# Side-chain replacements in a minibinder against a Roadblock/LAMTOR2 domain

The target is a Roadblock/LAMTOR2 domain-containing protein from the TACK group.

Target sequence: MAVGLKPDLEKILEDLLEDLREDIVGCAFIRLNGSIIAAKLPSREDKHMVATLSATINDAARKLCVSLKRGEHLRTLIEGSGGKIVLMPIGRGVVLVAVTSEEPNLGLILIEMEKAAEYVKALLKEPRRSEFLSPV

Starting binder sequence: SKEELEKLRAEAKARMDDLKEKIDEKAEEYGEEDPRVQKLYQMLFKVATLYYVNFAANKDKVKAGIEAVEKALAEV

Co-folded model of the target and the binder:
């Protein structure tokens, strides 16, 4: 399913980093089972930890939105003293993760992440792309 | 002791990372949608969550979970 999409997702992450090079230090597409589809994170970062905790937090946030009748979970913002982490579910069990610099332009980050998410959603709807994602 | 705990933490981390790499290899071989691959990822995810959330409190569960994933992987 997602195996054939991996090169497209890697390119999307490369473009996201380029467009946001002053505001993010890394990004990734992960699955809700904690696996990594594609990641562009600094080499020193524990990608396994990032994927695991991001999936756990995203699932909890989604459940909280449902439980408190706040509707569909759109994103989670984690604000640390040294920067922020943004989790954006994009459907089909995929989450886009961004790790920001210390003083990011959060508005720009959210806009670009929304664009990336919409592009991925469009790729999944294309008949040729959907067929390519199917295991054979 | 703290020193013993940190040694156990490092050993568990290494085993979990090794399992992730091996499961990734199975996903390349059989496809990520393969039910056996999906189950392995689910099992590892539960172990990794316990590890990263609170290793000290979960160290016995983490150890048992790692062993279970290793056994399941060997059958795939």
């Amino acid at each position: 399913m997602a195996v054939g999409l991996k090169p497209d997702l890697e390119k999307i992450l490369e473009d996201l980093l380029e467009d946001l090079r002053e505001d993010i230090v890394g990004c990734a597409f992960i699955r809700l089972n904690g696996s990594i589809i594609a990641a562009k994170l600094p080499s020193r970062e524990d990608k396994h930890m990032v994927a695991t905790l991001s999936a756990t937090i995203n699932d909890a946030a989604r459940k909280l939105c449902v439980s408190l009748k706040r509707g569909e979970h759109l994103r989670t913002l984690i604000e640390g003293s040294g920067g922020k982490i943004v989790l954006m579910p994009i459907g089909r069990g995929v989450v886009l993760v961004a790790v920001t610099s210390e003083e990011p332009n959060l508005g720009l980050i959210l806009i670009e992440m929304e664009k990336a998410a919409e592009y991925v959603k469009a790729l999944l709807k294309e008949p040729r792309r959907s067929e390519f994602l199917s295991p054979v | 002791s703290k020193e013993e705990l940190e040694k156990l933490r490092a050993e568990a981390k290494a085993r979990m990372d090794d399992l992730k790499e091996k499961i990734d290899e199975k996903a390349e071989e059989y496809g990520e949608e393969d039910p056996r691959v999906q189950k392995l990822y689910q099992m590892l995810f539960k172990v990794a969550t316990l590890y990263y959330v609170n290793f000290a409190a979960n160290k016995d569960k983490v150890k048992a979970g790692i062993e279970a994933v290793e056994k399941a992987l060997a059958e795939v």

However plausible they seem, all structures and binding effects described here are computed predictions, not measurements.

1. The first candidate, T49P, is predicted to hurt binding. In the starting design, which is the first parent, Thr49 lies in the binder's second helix and hydrogen-bonds to target Thr56. With proline, no reliable complex emerges. Proline lacks both a hydroxyl and a backbone amide hydrogen, so it probably disturbs the helix as well as removing the bond. The parent is kept.

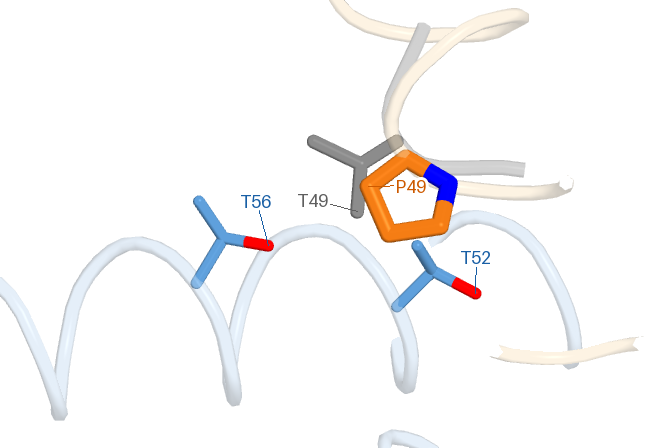
The T49P replacement near target Thr52 and Thr56, with the old side chain in gray, the new one in orange and target residues in blue. The close-ups each come from a single predicted structure, whose polar contacts are dashed; a bond that most other predictions lack is treated as absent in the text.

2. Set against the parent, the F45L candidate is a stronger predicted binder. Phe45, also in the second helix, lies against target Asn33, Gly34, Thr52 and Ala55, whereas leucine touches only Thr52 and Ala55. The binder shifts, and its Thr49 now rests against target Thr56. Binder Lys13 loses a salt bridge to target Asp46, while binder Asp17 loses a hydrogen bond to target His48 but escapes an unfavorable approach to Asp46. The smaller hydrophobic side chain may let the helix seat more comfortably. This candidate becomes the parent.

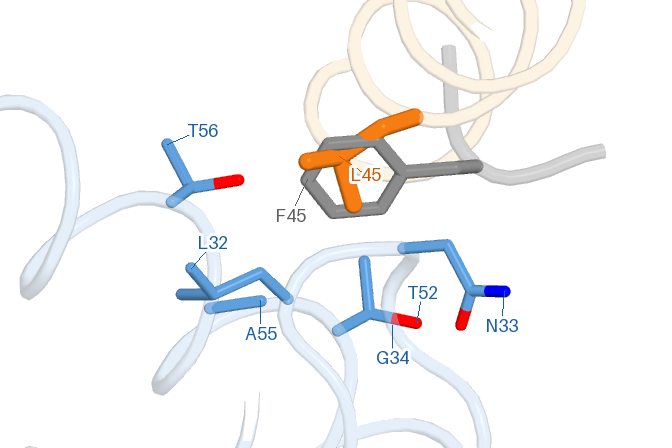
F45L beside target Asn33, Gly34, Thr52 and Ala55.

3. Following L45V, the complex shows impaired binding in the prediction. Valine gives up leucine's contacts with target Thr52 and Ala55 and touches Asn33 instead, while binder Lys20 gains a hydrogen bond to target Ser35. Valine is probably too short to reach the target helix, and its branching near the backbone suits the binder's own helix less well. Leu45 stays.

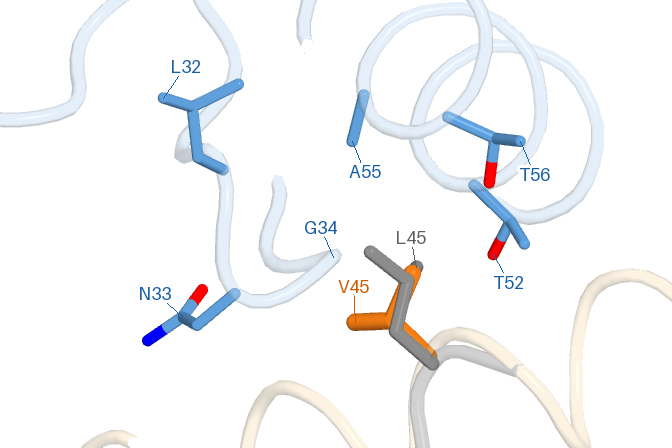
L45V beside target Asn33, Thr52 and Ala55.

4. The D18E candidate is expected to engage the target about as strongly as the parent does. Neither aspartate nor glutamate makes a lasting target contact from this position in the binder's first helix, and the charge is conserved. The replacement is not carried forward.

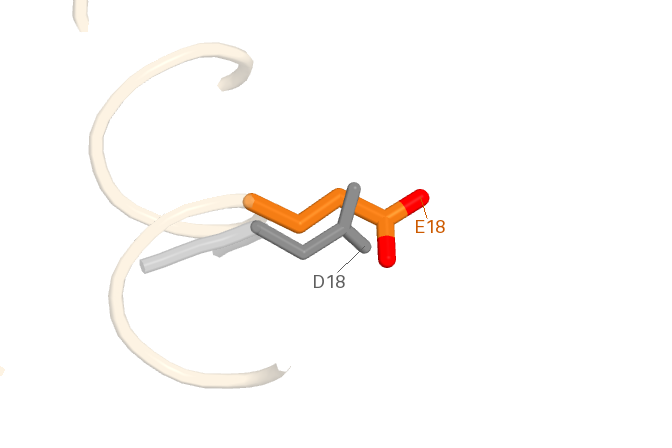
D18E, with no target residue near enough to be drawn.

5. For T49V, the computed verdict is strongly detrimental. The parent's Thr49 both hydrogen-bonds to and rests against target Thr56, but the candidate has no dependable binding arrangement. Valine keeps threonine's shape while exchanging its hydroxyl for a methyl group, which suggests that this particular parent leans on the polar contact. Thr49 is retained.

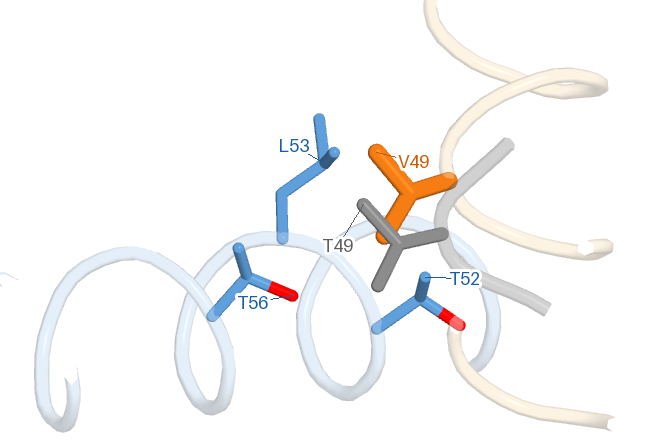
T49V near target Thr52, Leu53 and Thr56.

6. In the Y52F candidate, the modelled association is weaker than in the parent. Tyr52, in the binder's second helix, lies against target His48, Met49, Thr52 and Leu53. Phenylalanine keeps the first three contacts but loses Leu53. The hydroxyl may help position the ring across this helical surface, and tyrosine stays.

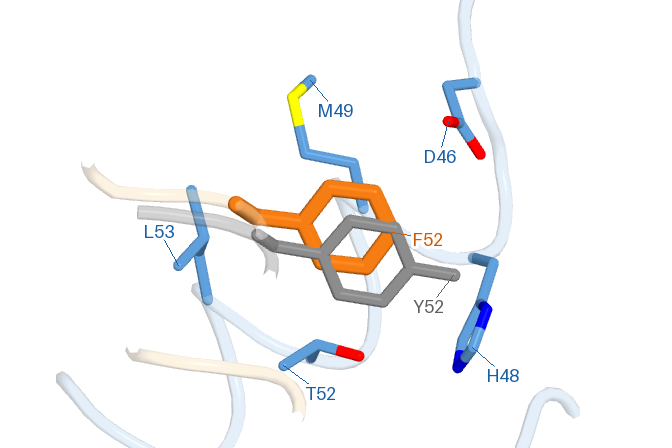
Y52F among target Asp46, His48, Met49, Thr52 and Leu53.

7. Combining Y41W with Y52F is predicted to hurt binding severely. In the parent, second-helix Tyr41 touches target Asn33 and Tyr52 covers the patch around target His48; the candidate cannot be placed with confidence. Because Y52F alone does less harm, the bulky tryptophan may add to the damage, although it is not tested by itself. Both replacements are dropped.

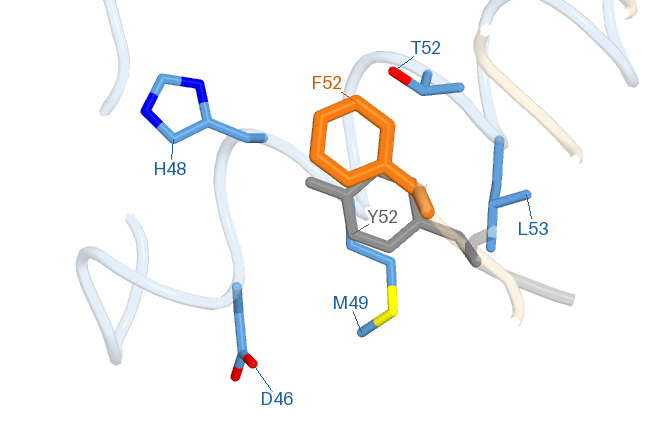
The Y52F replacement of this pair, with target Asp46, His48, Met49, Thr52 and Leu53.

8. Compared with the parent, L45Q is a weaker predicted binder. Glutamine touches target Asn33 and Thr52 and hydrogen-bonds to the Thr52 backbone and to Thr56, but loses leucine's contact with Ala55. Added hydrogen bonds need not be a gain, since a buried amide must give up its bonds to water. The site seems to prefer a medium-sized hydrophobic group, and Leu45 remains.

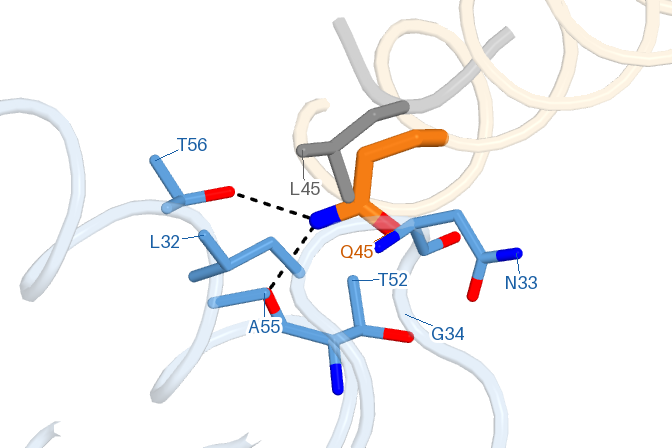
L45Q beside target Asn33, Thr52, Ala55 and Thr56.

9. After A27I, computed binding is greatly impaired. Ala27, in the binder's first helix, has no persistent target contact, yet isoleucine leaves the complex without a reliable structure. The contacts do not explain this, though a larger, branched side chain might crowd its surroundings. The parent is unchanged.

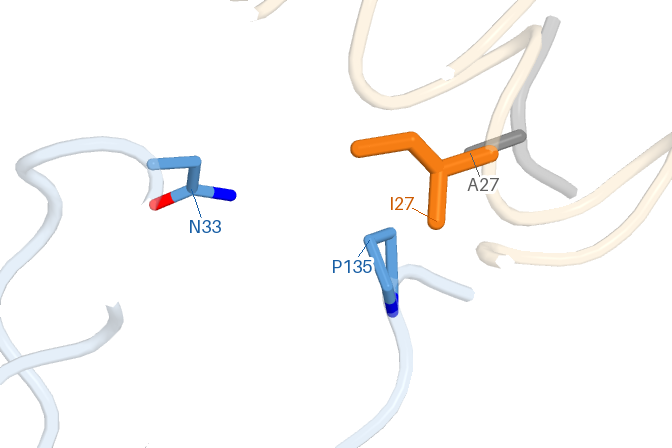
A27I laid onto the parent's pose, with target Asn33 and Pro135.

10. The A27G candidate is predicted to engage the target about as well as the parent. Like alanine, glycine makes no lasting contact with the target. The position therefore appears to tolerate a smaller residue more readily than a larger one. With nothing gained, Ala27 stays.

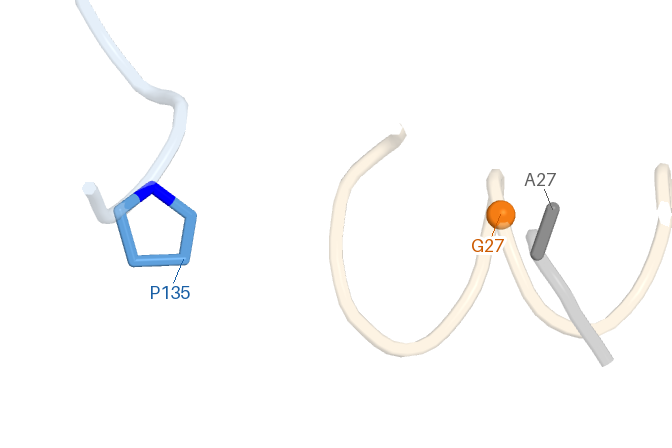
A27G near target Pro135.

11. The paired replacements Q38E and Y41R prove beneficial in the prediction. Both lie in the binder's second helix. Gln38 has no steady partner, whereas Glu38 hydrogen-bonds to target Asn33, and Arg41 extends tyrosine's contact with Asn33 to Ser35. The binder shifts: its Lys13 regains the salt bridge to target Asp46, its Lys20 meets target His48 and its loop residue Glu32 settles against target Arg31, although its Leu45 leaves target Ala55. Long polar side chains plausibly suit the target's Asn33–Ser35 loop, but the gain cannot be assigned to either replacement alone. Both enter the new parent.

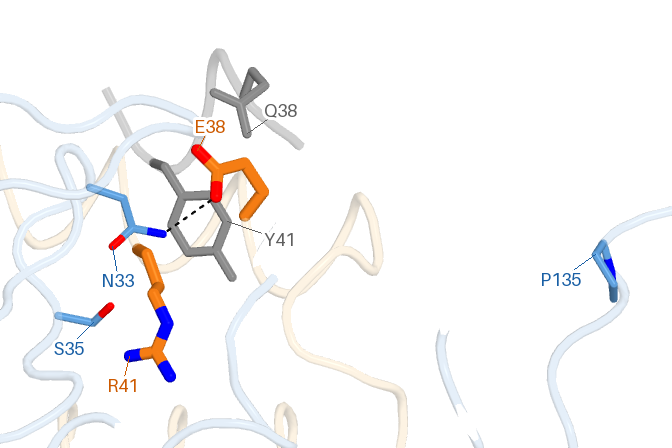
Y41R and Q38E with target Asn33, Ser35 and Pro135.

12. With R41L, the modelled association is far weaker than in the parent. Leucine still touches target Asn33 but misses Ser35, and the binder shifts. Its Leu45 recovers target Ala55, but the Lys13–Asp46, Lys20–His48 and Glu32–Arg31 binder–target contacts just gained are lost. Arginine's reach and polar tip thus appear to support the parent's arrangement, and it is kept.

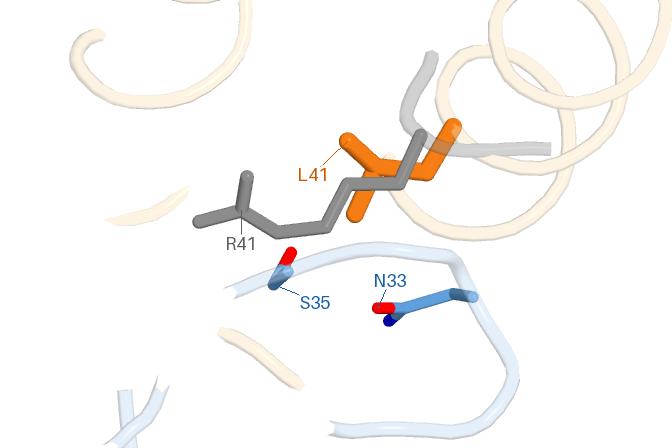
R41L beside target Asn33 and Ser35.

13. The K20T replacement is predicted to hurt binding greatly. Lys20, in the first helix, rests against target His48, whereas threonine hydrogen-bonds to target Asn33 in a shifted complex. Binder Asp24 takes over the salt bridge to target Arg31 from binder Glu32, which moves to target Arg92, and the bridge from binder Lys13 to target Asp46 breaks. Threonine is probably too short to hold His48, and the new contacts do not compensate. Lys20 is retained.

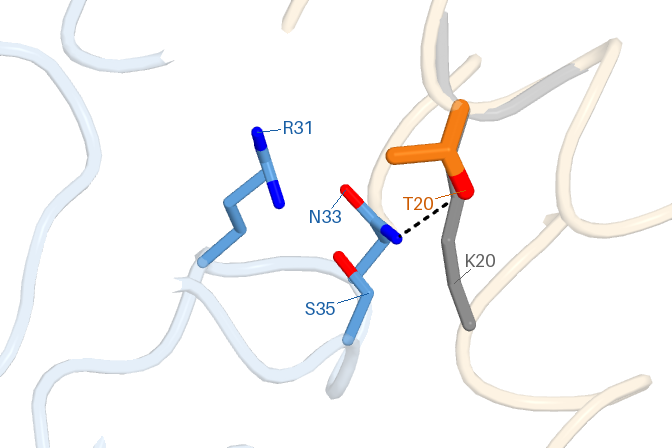
K20T with target Arg31, Asn33 and Ser35, the parent binder laid onto the new pose.

14. Set against the parent, the candidate carrying K13F and K61E is a much weaker predicted binder, with no trustworthy bound structure. Phenylalanine cannot form the salt bridge that first-helix Lys13 makes with target Asp46, while Lys61, in the binder's third helix, has no steady target contact. The lost bridge is a plausible cause, but the charge reversal may also matter, and the two are not separated. Neither is kept.

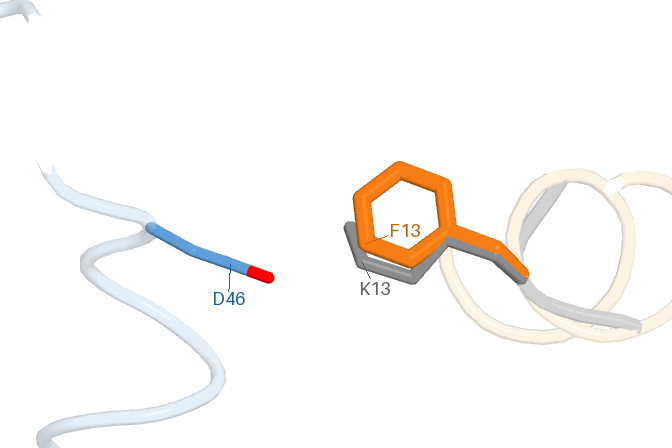
K13F near target Asp46, the candidate laid onto the parent's pose.

15. Following K20Y, the complex shows greatly improved predicted binding. Tyrosine rests against target His48 as lysine does, and binder Thr49 loses its packing against target Thr56 while keeping the hydrogen bond. The contacts alone do not explain so large a gain, but a broad, rigid ring may cover the histidine better than a flexible chain. This candidate becomes the parent.

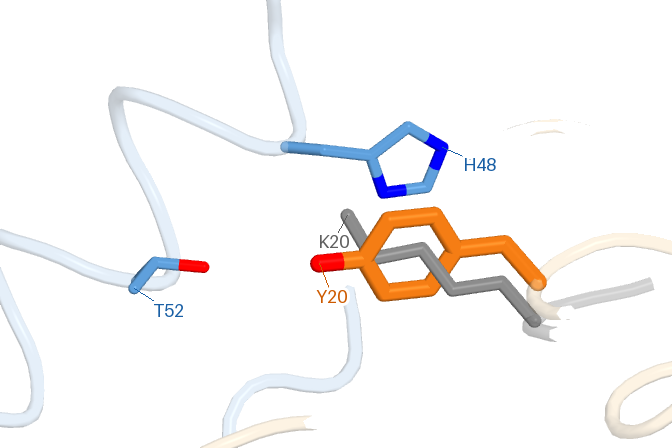
K20Y beside target His48 and Thr52.

16. Applied to this parent, T49V gives a candidate expected to engage the target about as strongly as before. The hydrogen bond to target Thr56 disappears, valine only grazes target Thr52 and Thr56, and binder Gln42 loses contact with target Asn33. The same replacement is very damaging in candidate 5, so the contacts acquired since may make the hydroxyl dispensable. Thr49 stays.

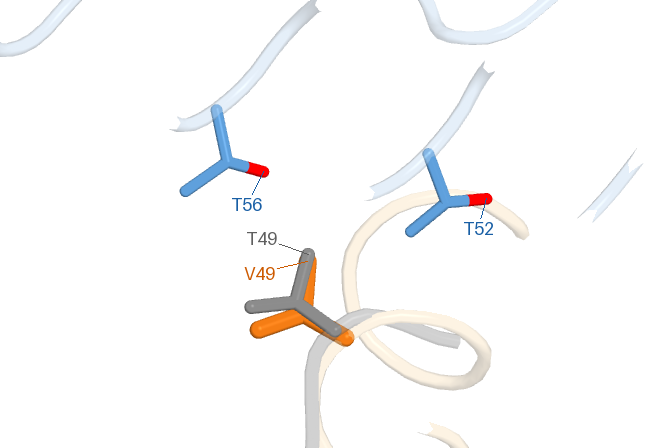
T49V near target Thr52 and Thr56.

The best design is candidate 15, which carries K20Y, Q38E, Y41R and F45L. Its interface is modelled with confidence, and it is predicted to bind far better than the starting design.

Final binder sequence: SKEELEKLRAEAKARMDDLYEKIDEKAEEYGEEDPRVEKLRQMLLKVATLYYVNFAANKDKVKAGIEAVEKALAEV

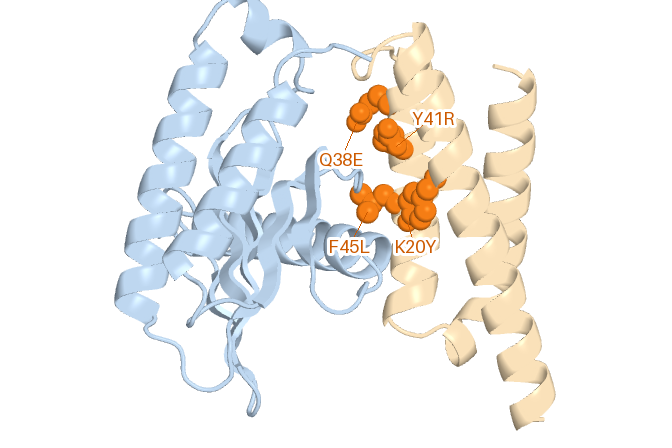
The final complex, with the target in pale blue, the binder in pale orange and the side chains that differ from the start as orange spheres.

On the target's helical surface, the predictions favor tyrosine at binder position 20 against His48, and another at position 52, which in the final design spans His48 to Leu53 and hydrogen-bonds to Asp46. Binder Leu45 and Ala48 rest on target Thr52, with leucine preferred to larger, shorter or polar alternatives at 45. Binder Thr49 supplies a hydrogen bond to target Thr56 whose importance depends on the rest of the interface.

At the target's Asn33–Ser35 loop, the predictions favor long polar side chains: binder Glu38 and Arg41, accompanied by Gln42, even though Arg41 approaches the like-charged target Arg31. Salt bridges from binder Lys13 to target Asp46 and from binder Glu32 to target Arg31 complete the interface. The predictions weigh against proline at binder position 49, bulk at 27, a short side chain at 20, leucine at 41 and removal of the Tyr52 hydroxyl.